# Design review: a three-helix minibinder on a histidine kinase helical face

A leucine sits at the centre of this site, on a mostly apolar strip of the target, a histidine kinase. Small alanines lie beside it and acidic residues flank the strip, so a binder must bury greasy side chains while answering charge at the edges. Every structure here is a computed model, and whether a mutation helped, hurt or made no difference to binding was also judged by computation, not by experiment.

Target sequence: MNTQSRAEAQFSIALESIQGKRRIERVLEAANALLDRYAEQSESTERLRIVFELVRRNLTDRVAVAYDGLDLGPAGLLDLAESDGESGDVVFHCEIHGPDGKSGTLTAVYREPGSLGLTGGEWLAAMRLLAGISGLGVGGHVQCQR

Starting binder sequence: DSDEEIIREAKSVIERLEKVIAKGKATPESIEEIEKALEIVKEAARKSSDKKPLFSLLKKLIRVYFKLLRQVEQQQ

Here is the predicted structure of the unmutated complex.
Amino acid sequence: MNTQSRAEAQFSIALESIQGKRRIERVLEAANALLDRYAEQSESTERLRIVFELVRRNLTDRVAVAYDGLDLGPAGLLDLAESDGESGDVVFHCEIHGPDGKSGTLTAVYREPGSLGLTGGEWLAAMRLLAGISGLGVGGHVQCQR
Amino acid sequence: DSDEEIIREAKSVIERLEKVIAKGKATPESIEEIEKALEIVKEAARKSSDKKPLFSLLKKLIRVYFKLLRQVEQQQ
């Protein structure tokens, strides 16, 4: 039935919009939590641990951070994503530059928007914001390749 | 002073873009504007000894940014 099928399509579109709004609120909650916890914490590695936990909880569990002795998440995540050429994977990778020549990386991989309701573009924007805030946490800058 | 001017300008941007969002008229140029404001406030927060008002602005700018992104995407 065209009318029932059309109504089902409209409901699906509305549900996807609602799910997208809920995921954006989770991104906002992650950013807010990061900024609030930065007021409480002084150590760079602890600030990056907070970023890792917030990304893992809210955006993707396929996330890895390496910086100044901190080494969180699955080893070789970037290499696996590049070698597999995974269809639908969106890869975020950036270098973290801290004081005294210290450097590290943040890598995250997201499989298409369906599971979170975020588009790849929205997800990359969220990752760039959290990574930029990570640069605030190490007293330096973040340079993202994507 | 420098931070107060940045705060005033960021608040003006937020107010204007919230009106754009309310009217449903977000454009890619609106996104470029909020991205520039985010970078300016982020840099000020990195340098400032009093980060709290700048962090408060960052939270508002981030909310406006994602509302703009959602709106522009829905138009395409």
């Amino acid at each position: 039935m065209n009318t029932q099928s059309r109504a089902e399509a409209q409901f699906s579109i509305a549900l996807e919009s609602i799910q997208g709004k809920r995921r954006i609120e989770r991104v906002l909650e992650a950013a807010n939590a990061l900024l609030d916890r930065y007021a409480e914490q002084s150590e760079s590695t602890e600030r990056l641990r907070i970023v890792f936990e917030l990304v893992r909880r809210n955006l993707t569990d396929r996330v890895a951070v390496a910086y100044d002795g901190l080494d969180l998440g699955p080893a070789g995540l970037l290499d696996l994503a590049e070698s597999d050429g995974e269809s639908g994977d969106v890869v975020f990778h950036c270098e973290i530059h801290g004081p005294d020549g210290k450097s590290g990386t943040l890598t995250a991989v997201y499989r298409e928007p369906g599971s979170l309701g975020l588009t790849g573009g929205e997800w990359l924007a969220a990752m760039r914001l959290l990574a930029g805030i990570s640069g605030l946490g190490v007293g330096g800058h973040v340079q993202c390749q994507r | 002073d420098s931070d107060e001017e940045i705060i005033r300008e960021a608040k003006s941007v937020i107010e204007r873009l919230e009106k754009v969002i309310a009217k449903g008229k977000a454009t890619p140029e609106s996104i470029e504007e909020i991205e520039k404001a985010l970078e300016i406030v982020k840099e000020a927060a990195r340098k400032s000894s009093d980060k709290k008002p700048l962090f408060s602005l960052l939270k508002k700018l981030i909310r406006v940014y994602f509302k703009l992104l959602r709106q522009v995407e829905q138009q395409q």

That leucine is target Leu129. In the starting model, Ile62, Tyr65 and Phe66 on the binder's third helix all touched it. Phe55, Leu58 and Lys59 covered target Leu35, with Lys59 also pairing with Asp36. Arg63 paired with target Glu25, and Arg70 with target Glu122. This design was the first baseline.

## Trial 1: lysine in place of Arg63

The mutation was predicted to be neutral, so the baseline kept Arg63. On helix 3, Arg63 had formed a salt bridge with target Glu25 and rested against Leu28. Lysine held only the Leu28 contact. The positive charge remained, but the modelled salt bridge did not, which suggests that this pairing adds little here.

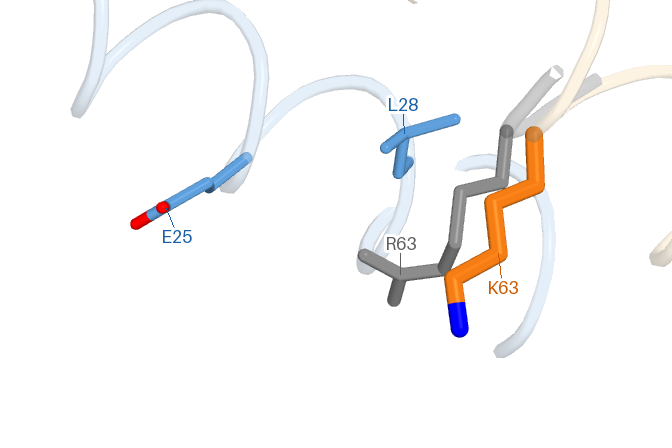
Close-up of lysine in place of Arg63, with the old side chain in gray, the new one in orange and target residues Glu25 and Leu28 in blue. The close-ups each come from a single predicted structure, whose polar contacts are dashed; the text follows the consensus of the predictions, so the two can differ.

## Trial 2: valine in place of Glu43

This mutation on helix 2 scored below the baseline and was dropped. Binder Glu43 had no steady contact with the target, and the model could not place the valine variant reliably. The contacts therefore do not explain the loss.

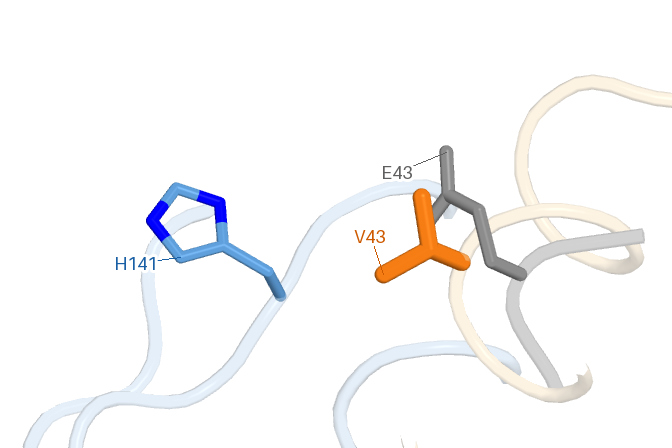
Close-up of valine in place of binder Glu43, with target His141 drawn.

## Trial 3: serine in place of Lys59

Predicted affinity fell, and Lys59 stayed in the baseline. Lys59 had lain against target Asn32 and Leu35 while forming a salt bridge with Asp36. The serine variant had no dependable modelled position. Serine is short and uncharged, so it probably cannot replace either the reach or the charge of lysine.

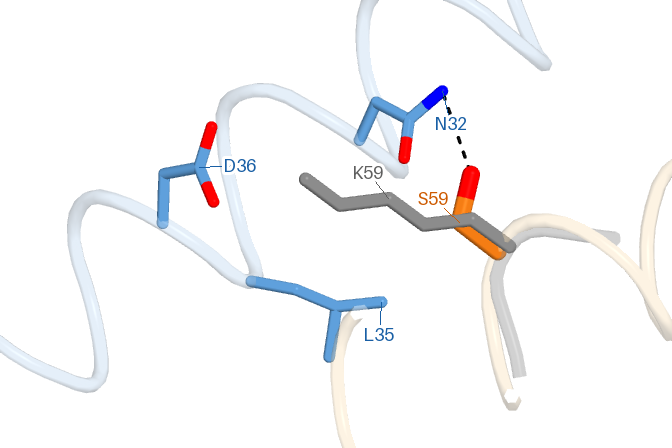
Close-up of serine in place of Lys59, with target residues Asn32, Leu35 and Asp36.

## Trial 4: histidine in place of Lys59

Histidine at the same position also ranked worse than the baseline, which was left unchanged. It replaced the same contacts with Asn32, Leu35 and Asp36, and again the modelled placement was too uncertain to read. Histidine is shorter than lysine and mostly uncharged near neutral pH, a likely reason it is a poor partner for Asp36.

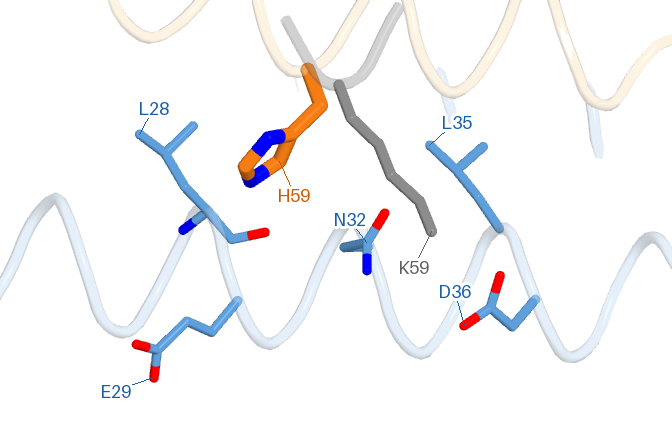
Close-up of histidine in place of Lys59, with target residues Leu28, Glu29, Asn32, Leu35 and Asp36.

## Trial 5: tyrosine in place of Phe55

The tyrosine variant came out ahead in the prediction and became the new baseline. Phe55, near the start of helix 3, had covered target Leu35 and Tyr38. Tyrosine kept both and added Ala39. Elsewhere, Arg46 reached Gly140 and Lys52 formed a salt bridge with target Glu40. A plausible reading is that the aromatic ring preserves the apolar contact while the added hydroxyl tolerates a more polar edge.

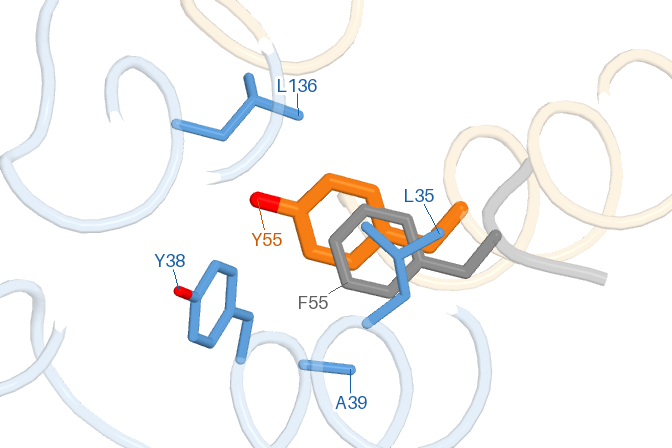
Close-up of tyrosine in place of Phe55, with target residues Leu35, Tyr38, Ala39 and Leu136.

## Trial 6: lysine in place of Tyr65

This mutation was predicted to be strongly deleterious, and Tyr65 was retained. Tyr65 had rested on target Ala125, within the apolar strip. With lysine there, no trustworthy interface was modelled. Placing a charged, non-aromatic chain against this greasy surface is the likely problem.

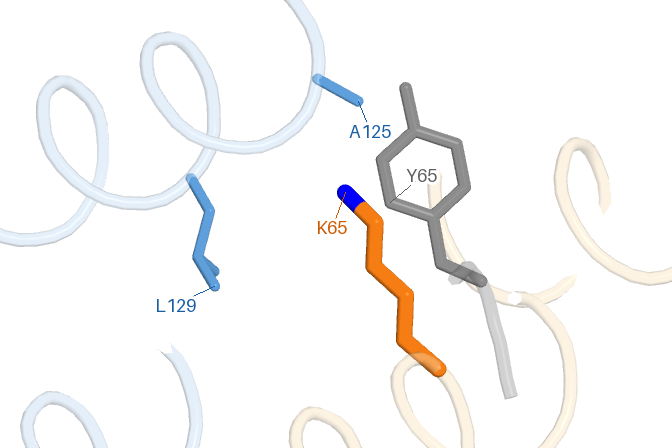
Close-up of lysine in place of Tyr65, with target residues Ala125 and Leu129.

## Trial 7: arginine in place of Lys19, arginine in place of Lys42, serine in place of Ile62 and methionine in place of Phe66

Together, these four mutations scored far above the baseline and were all carried forward. Position 19 touched nothing steadily before or after. Arg42 rested on target Gly132, where Lys42 had made only marginal contact. Ser62 kept the Leu129 contact, and Met66 kept all five of its predecessor's: Ile24, Leu28, Ala125, Ala126 and Leu129.

Leu38 and Tyr65 also gained Leu129, and Arg46 gained Gly139, while Lys52 lost its salt bridge and Tyr55 lost Ala39. Methionine is apolar and flexible, so it may suit the strip, but no single mutation can be given the credit.

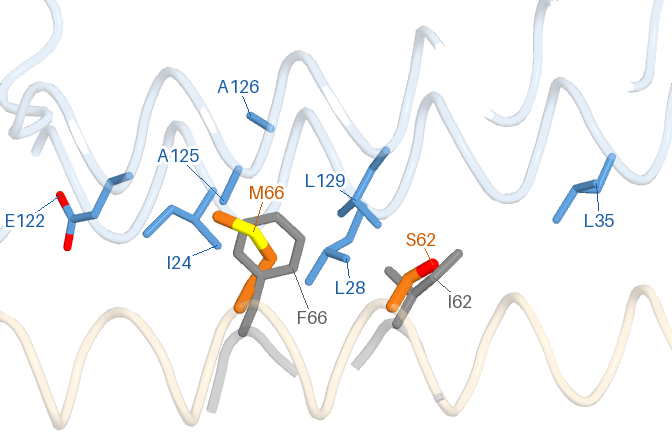
Close-up of methionine in place of Phe66 and serine in place of Ile62, with target residues Ile24, Leu28, Leu35, Glu122, Ala125, Ala126 and Leu129.

## Trial 8: lysine in place of Tyr65, on the new baseline

Retested in the changed background, this mutation again ranked far worse, and the baseline stood. Tyr65 now touched both Ala125 and Leu129 of the target, and the lysine variant once more lacked a reliable pose. The repeat suggests that the apolar surroundings, rather than one particular background, disfavor lysine.

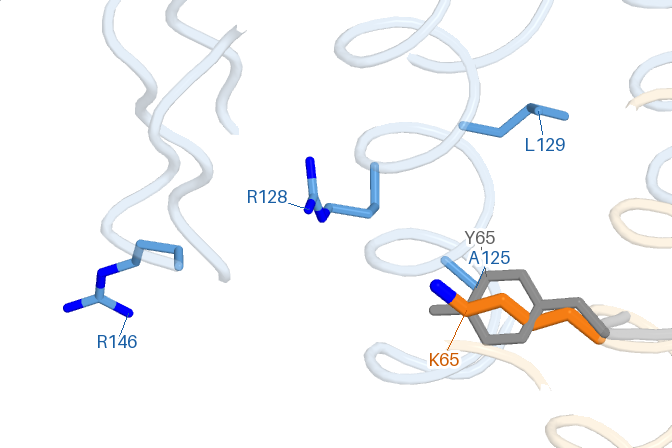
Close-up of lysine in place of Tyr65, with target residues Ala125, Arg128, Leu129 and Arg146.

## Trial 9: tyrosine in place of Glu35, phenylalanine in place of Arg46, phenylalanine in place of Met66 and asparagine in place of Glu73

The combination came out far behind in the prediction and was rejected. The whole binder shifted on the target. Tyr35 gave up a salt bridge with target Arg146 for contacts with Arg128 and Gly132, including a hydrogen bond to the backbone of Arg128. Phe46 kept Gly139 but not Gly140.

Phe66 moved to Lys21, Ile24 and Glu25, leaving the alanines and Leu129. Asn73 exchanged a hydrogen bond with Thr119 for one with Glu122. Loss of the central apolar contacts probably contributed, though the four mutations cannot be separated.

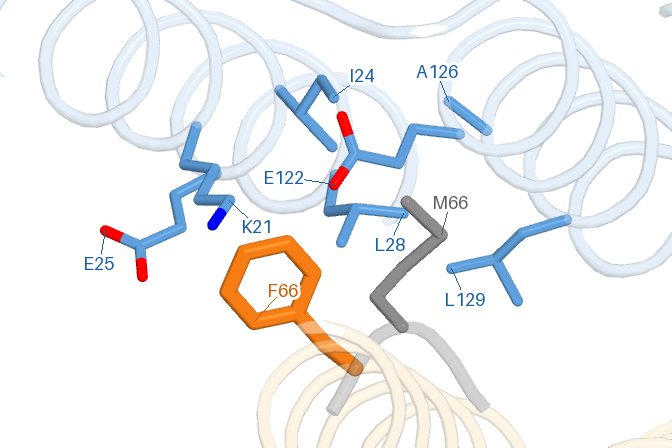
Close-up of phenylalanine in place of Met66, with target residues Lys21, Ile24, Glu25, Leu28, Glu122, Ala126 and Leu129.

## Trial 10: valine in place of Leu69

Predicted affinity rose, and valine entered the baseline. Leu69 had touched target Gly121 and Glu122; Val69 kept Glu122 and exchanged Gly121 for Ala125. Lys52 and Tyr55 also gained contact with Ala39, and Arg70 with Glu122. The smaller side chain may simply let helix 3 fit this surface better.

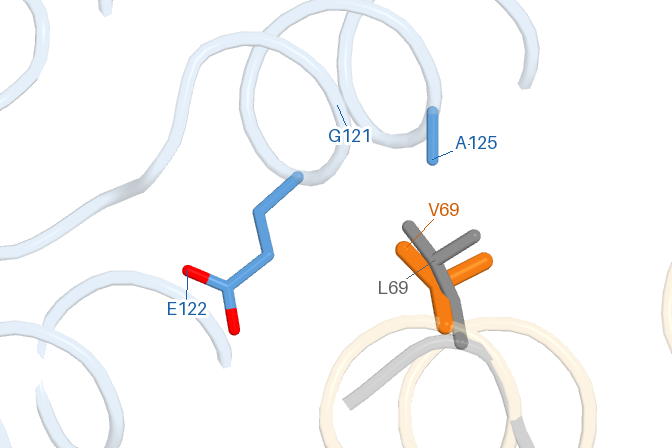
Close-up of valine in place of Leu69, with target residues Gly121, Glu122 and Ala125.

## Trial 11: lysine in place of Arg42, phenylalanine in place of Tyr55, phenylalanine in place of Val69 and arginine in place of Glu73

This set ranked far worse than the baseline, which did not change. Lys42 kept both Gly132 and Leu136. Phe55 held Leu35, Tyr38 and Leu136 but lost Ala39, as did Lys52. Phe69 kept Glu122 and Ala125 and added Gly121. Arg73 lost every steady contact, including the hydrogen bond to Thr119. The bulk of Phe69 is one possible cause, but nothing here isolates it.

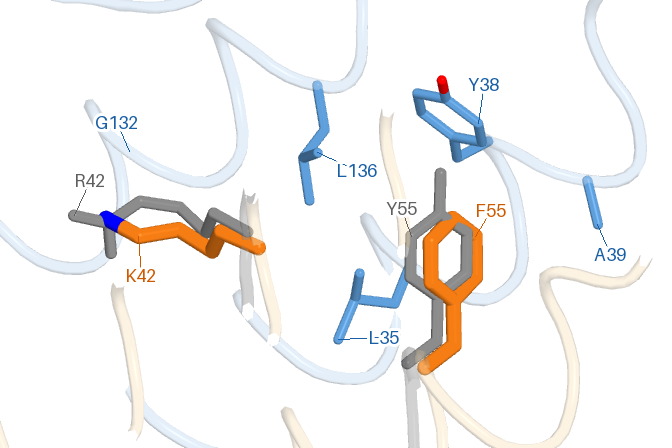
Close-up of phenylalanine in place of Tyr55 and lysine in place of Arg42, with target residues Leu35, Tyr38, Ala39, Gly132 and Leu136.

## Trial 12: leucine in place of Glu73

On its own, this mutation was predicted to be neutral, and the baseline kept Glu73. Near the end of helix 3, Glu73 had hydrogen-bonded to target Thr119 and also touched Gly121 and Glu122. Leucine kept only the last two. Removing a negative charge near acidic Glu122 may have offset the lost hydrogen bond.

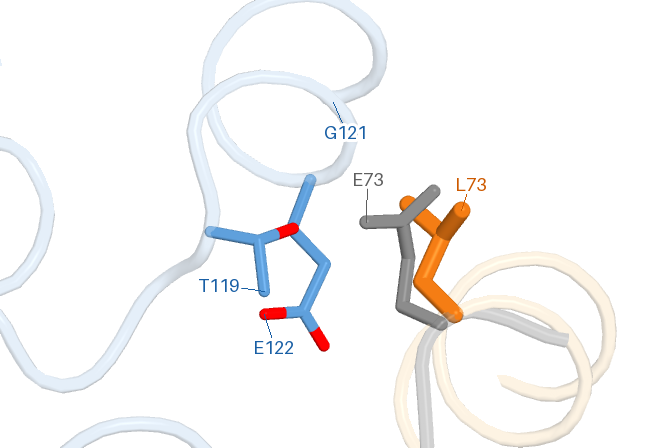
Close-up of leucine in place of Glu73, with target residues Thr119, Gly121 and Glu122.

## Trial 13: asparagine in place of Arg63

Predicted affinity was essentially unchanged, and Arg63 remained. Asparagine lost the salt bridge with target Glu25 and made only marginal contact with Leu28. Shorter and uncharged, it still matched arginine in rank, so this edge position appears tolerant.

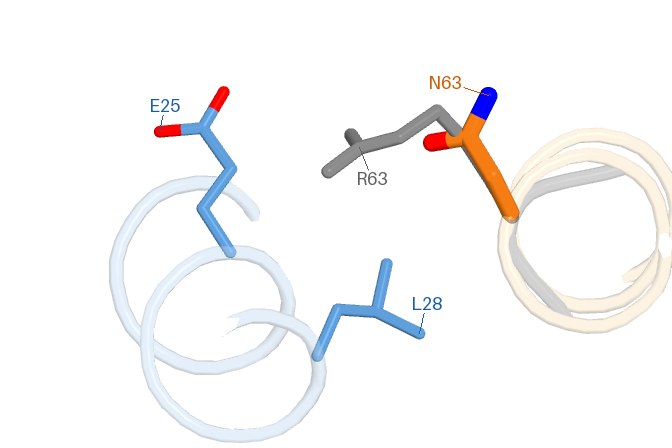
Close-up of asparagine in place of Arg63, with target residues Glu25 and Leu28.

## Trial 14: glycine in place of Glu35, isoleucine in place of Arg42, methionine in place of Leu58 and tyrosine in place of Glu73

These four together scored far below the baseline and were discarded. The binder's pose shifted. Gly35 lost a marginal contact with target Arg128, and Ile42 kept Gly132 but not Leu136. Met58 held Leu35 and added Leu136, while Tyr73 kept only a faint touch on Glu122.

The salt bridge from Arg63 to Glu25 also disappeared, along with the contacts of Lys52 with Ala39 and Arg70 with Glu122. The shift blurs any assignment of blame.

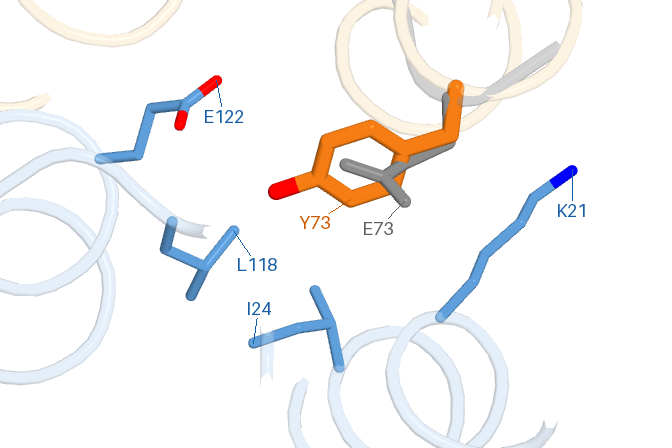
Close-up of tyrosine in place of Glu73, with the old binder laid onto the new pose and target residues Lys21, Ile24, Leu118 and Glu122.

## Trial 15: tryptophan in place of Ser62, tyrosine in place of Met66, tryptophan in place of Arg70 and tyrosine in place of Glu73

The four-part change was predicted to be deleterious, and the baseline held. Trp62 spread over target Ala31, Asn32, Leu35, Leu129 and Ile133. Tyr66 lost Leu129 but hydrogen-bonded to the backbone of Ala126. Trp70 still touched Lys21 and Glu122 without the salt bridge, and Tyr73 kept only Gly121. Gln74 gained Ser17 and Glu122. Extra aromatic contact evidently did not compensate, perhaps because so much bulk fits poorly.

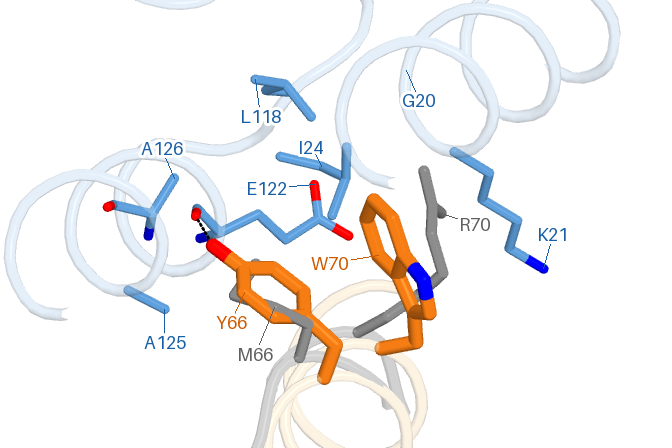
Close-up of tyrosine in place of Met66 and tryptophan in place of Arg70, with target residues Gly20, Lys21, Ile24, Leu118, Glu122, Ala125 and Ala126.

## Trial 16: glutamine in place of Leu38, glycine in place of Tyr65, phenylalanine in place of Met66 and glutamate in place of Arg70

This group ranked far worse, leaving the baseline as it was. Before the change, Leu38 grazed target Leu129, Tyr65 and Met66 covered the apolar strip, and Arg70 paired with Glu122. None of the replacements could be placed with confidence. Glycine removes the side chain at 65 and glutamate brings like charge toward Glu122; either could hurt, but their effects are not separable.

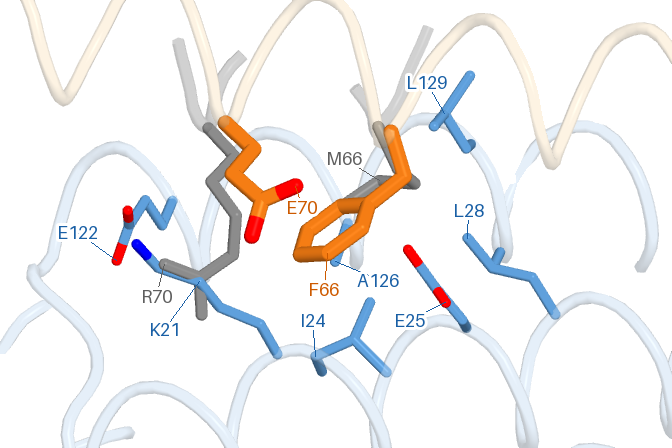
Close-up of phenylalanine in place of Met66 and glutamate in place of Arg70, with target residues Lys21, Ile24, Glu25, Leu28, Glu122, Ala126 and Leu129.

## Trial 17: isoleucine in place of Arg70

The mutation was predicted to be neutral, and Arg70 stayed. Isoleucine gave up Lys21 and the salt bridge with Glu122, kept contact with Glu122 and gained Ile24. Lys51 formed a salt bridge with target Glu43, while Arg63 lost Leu28 and Tyr65 lost Leu129. New apolar contact with Ile24 may have balanced the lost charge pairing.

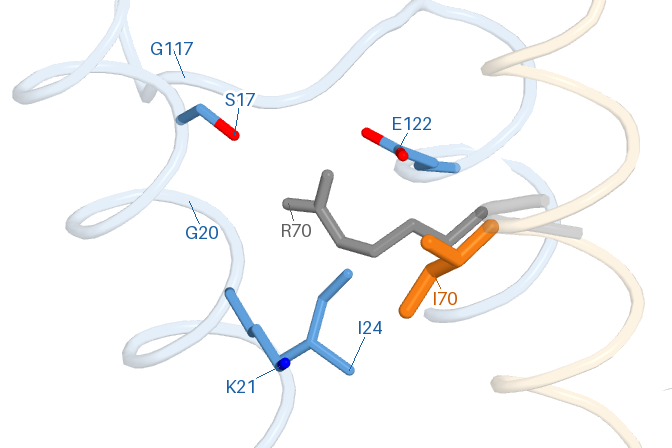
Close-up of isoleucine in place of Arg70, with target residues Ser17, Gly20, Lys21, Ile24, Gly117 and Glu122.

## The best design

The overall best was the baseline set in trial 10, carrying Arg19, Arg42, Tyr55, Ser62, Met66 and Val69. It ranked far better than the starting design in the prediction.

Final binder sequence: DSDEEIIREAKSVIERLERVIAKGKATPESIEEIEKALEIVREAARKSSDKKPLYSLLKKLSRVYMKLVRQVEQQQ

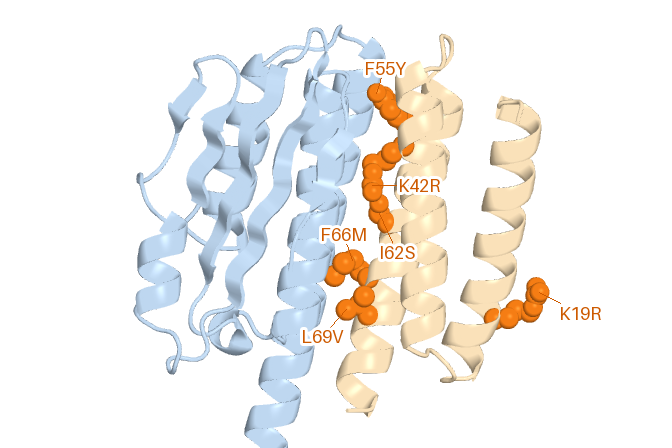
The whole final complex, with the target in pale blue, the binder in pale orange and the side chains that differ from the start as orange spheres.

## What this target wants from a binder

The predictions favor an apolar helix 3 laid along target Leu28, Ala125, Ala126 and Leu129. Position 65 has the clearest demand: keep tyrosine, and avoid lysine, which failed in two backgrounds. At 66, methionine is the favored choice, although its arrival and every later replacement came in combinations.

At 55, tyrosine beat phenylalanine when tested alone, while still covering Leu35 and Tyr38. At 69, compact valine beat leucine; phenylalanine appeared only in a losing group, so a warning against bulk there is tentative. Position 59 favors lysine, which touches Asn32 and Leu35 and pairs with Asp36; serine and histidine both ranked worse.

The outer charged positions look more forgiving. Arg63 could become lysine or asparagine, Glu73 leucine, and Arg70 isoleucine, each with little predicted change. Their salt bridges and hydrogen bonds therefore seem dispensable one at a time, though losing several together remains untested in isolation. Glu43 deserves caution: valine was unfavorable there for no visible reason. Serine at 62 and arginine at 42 belong to the best design, but their individual value is unknown.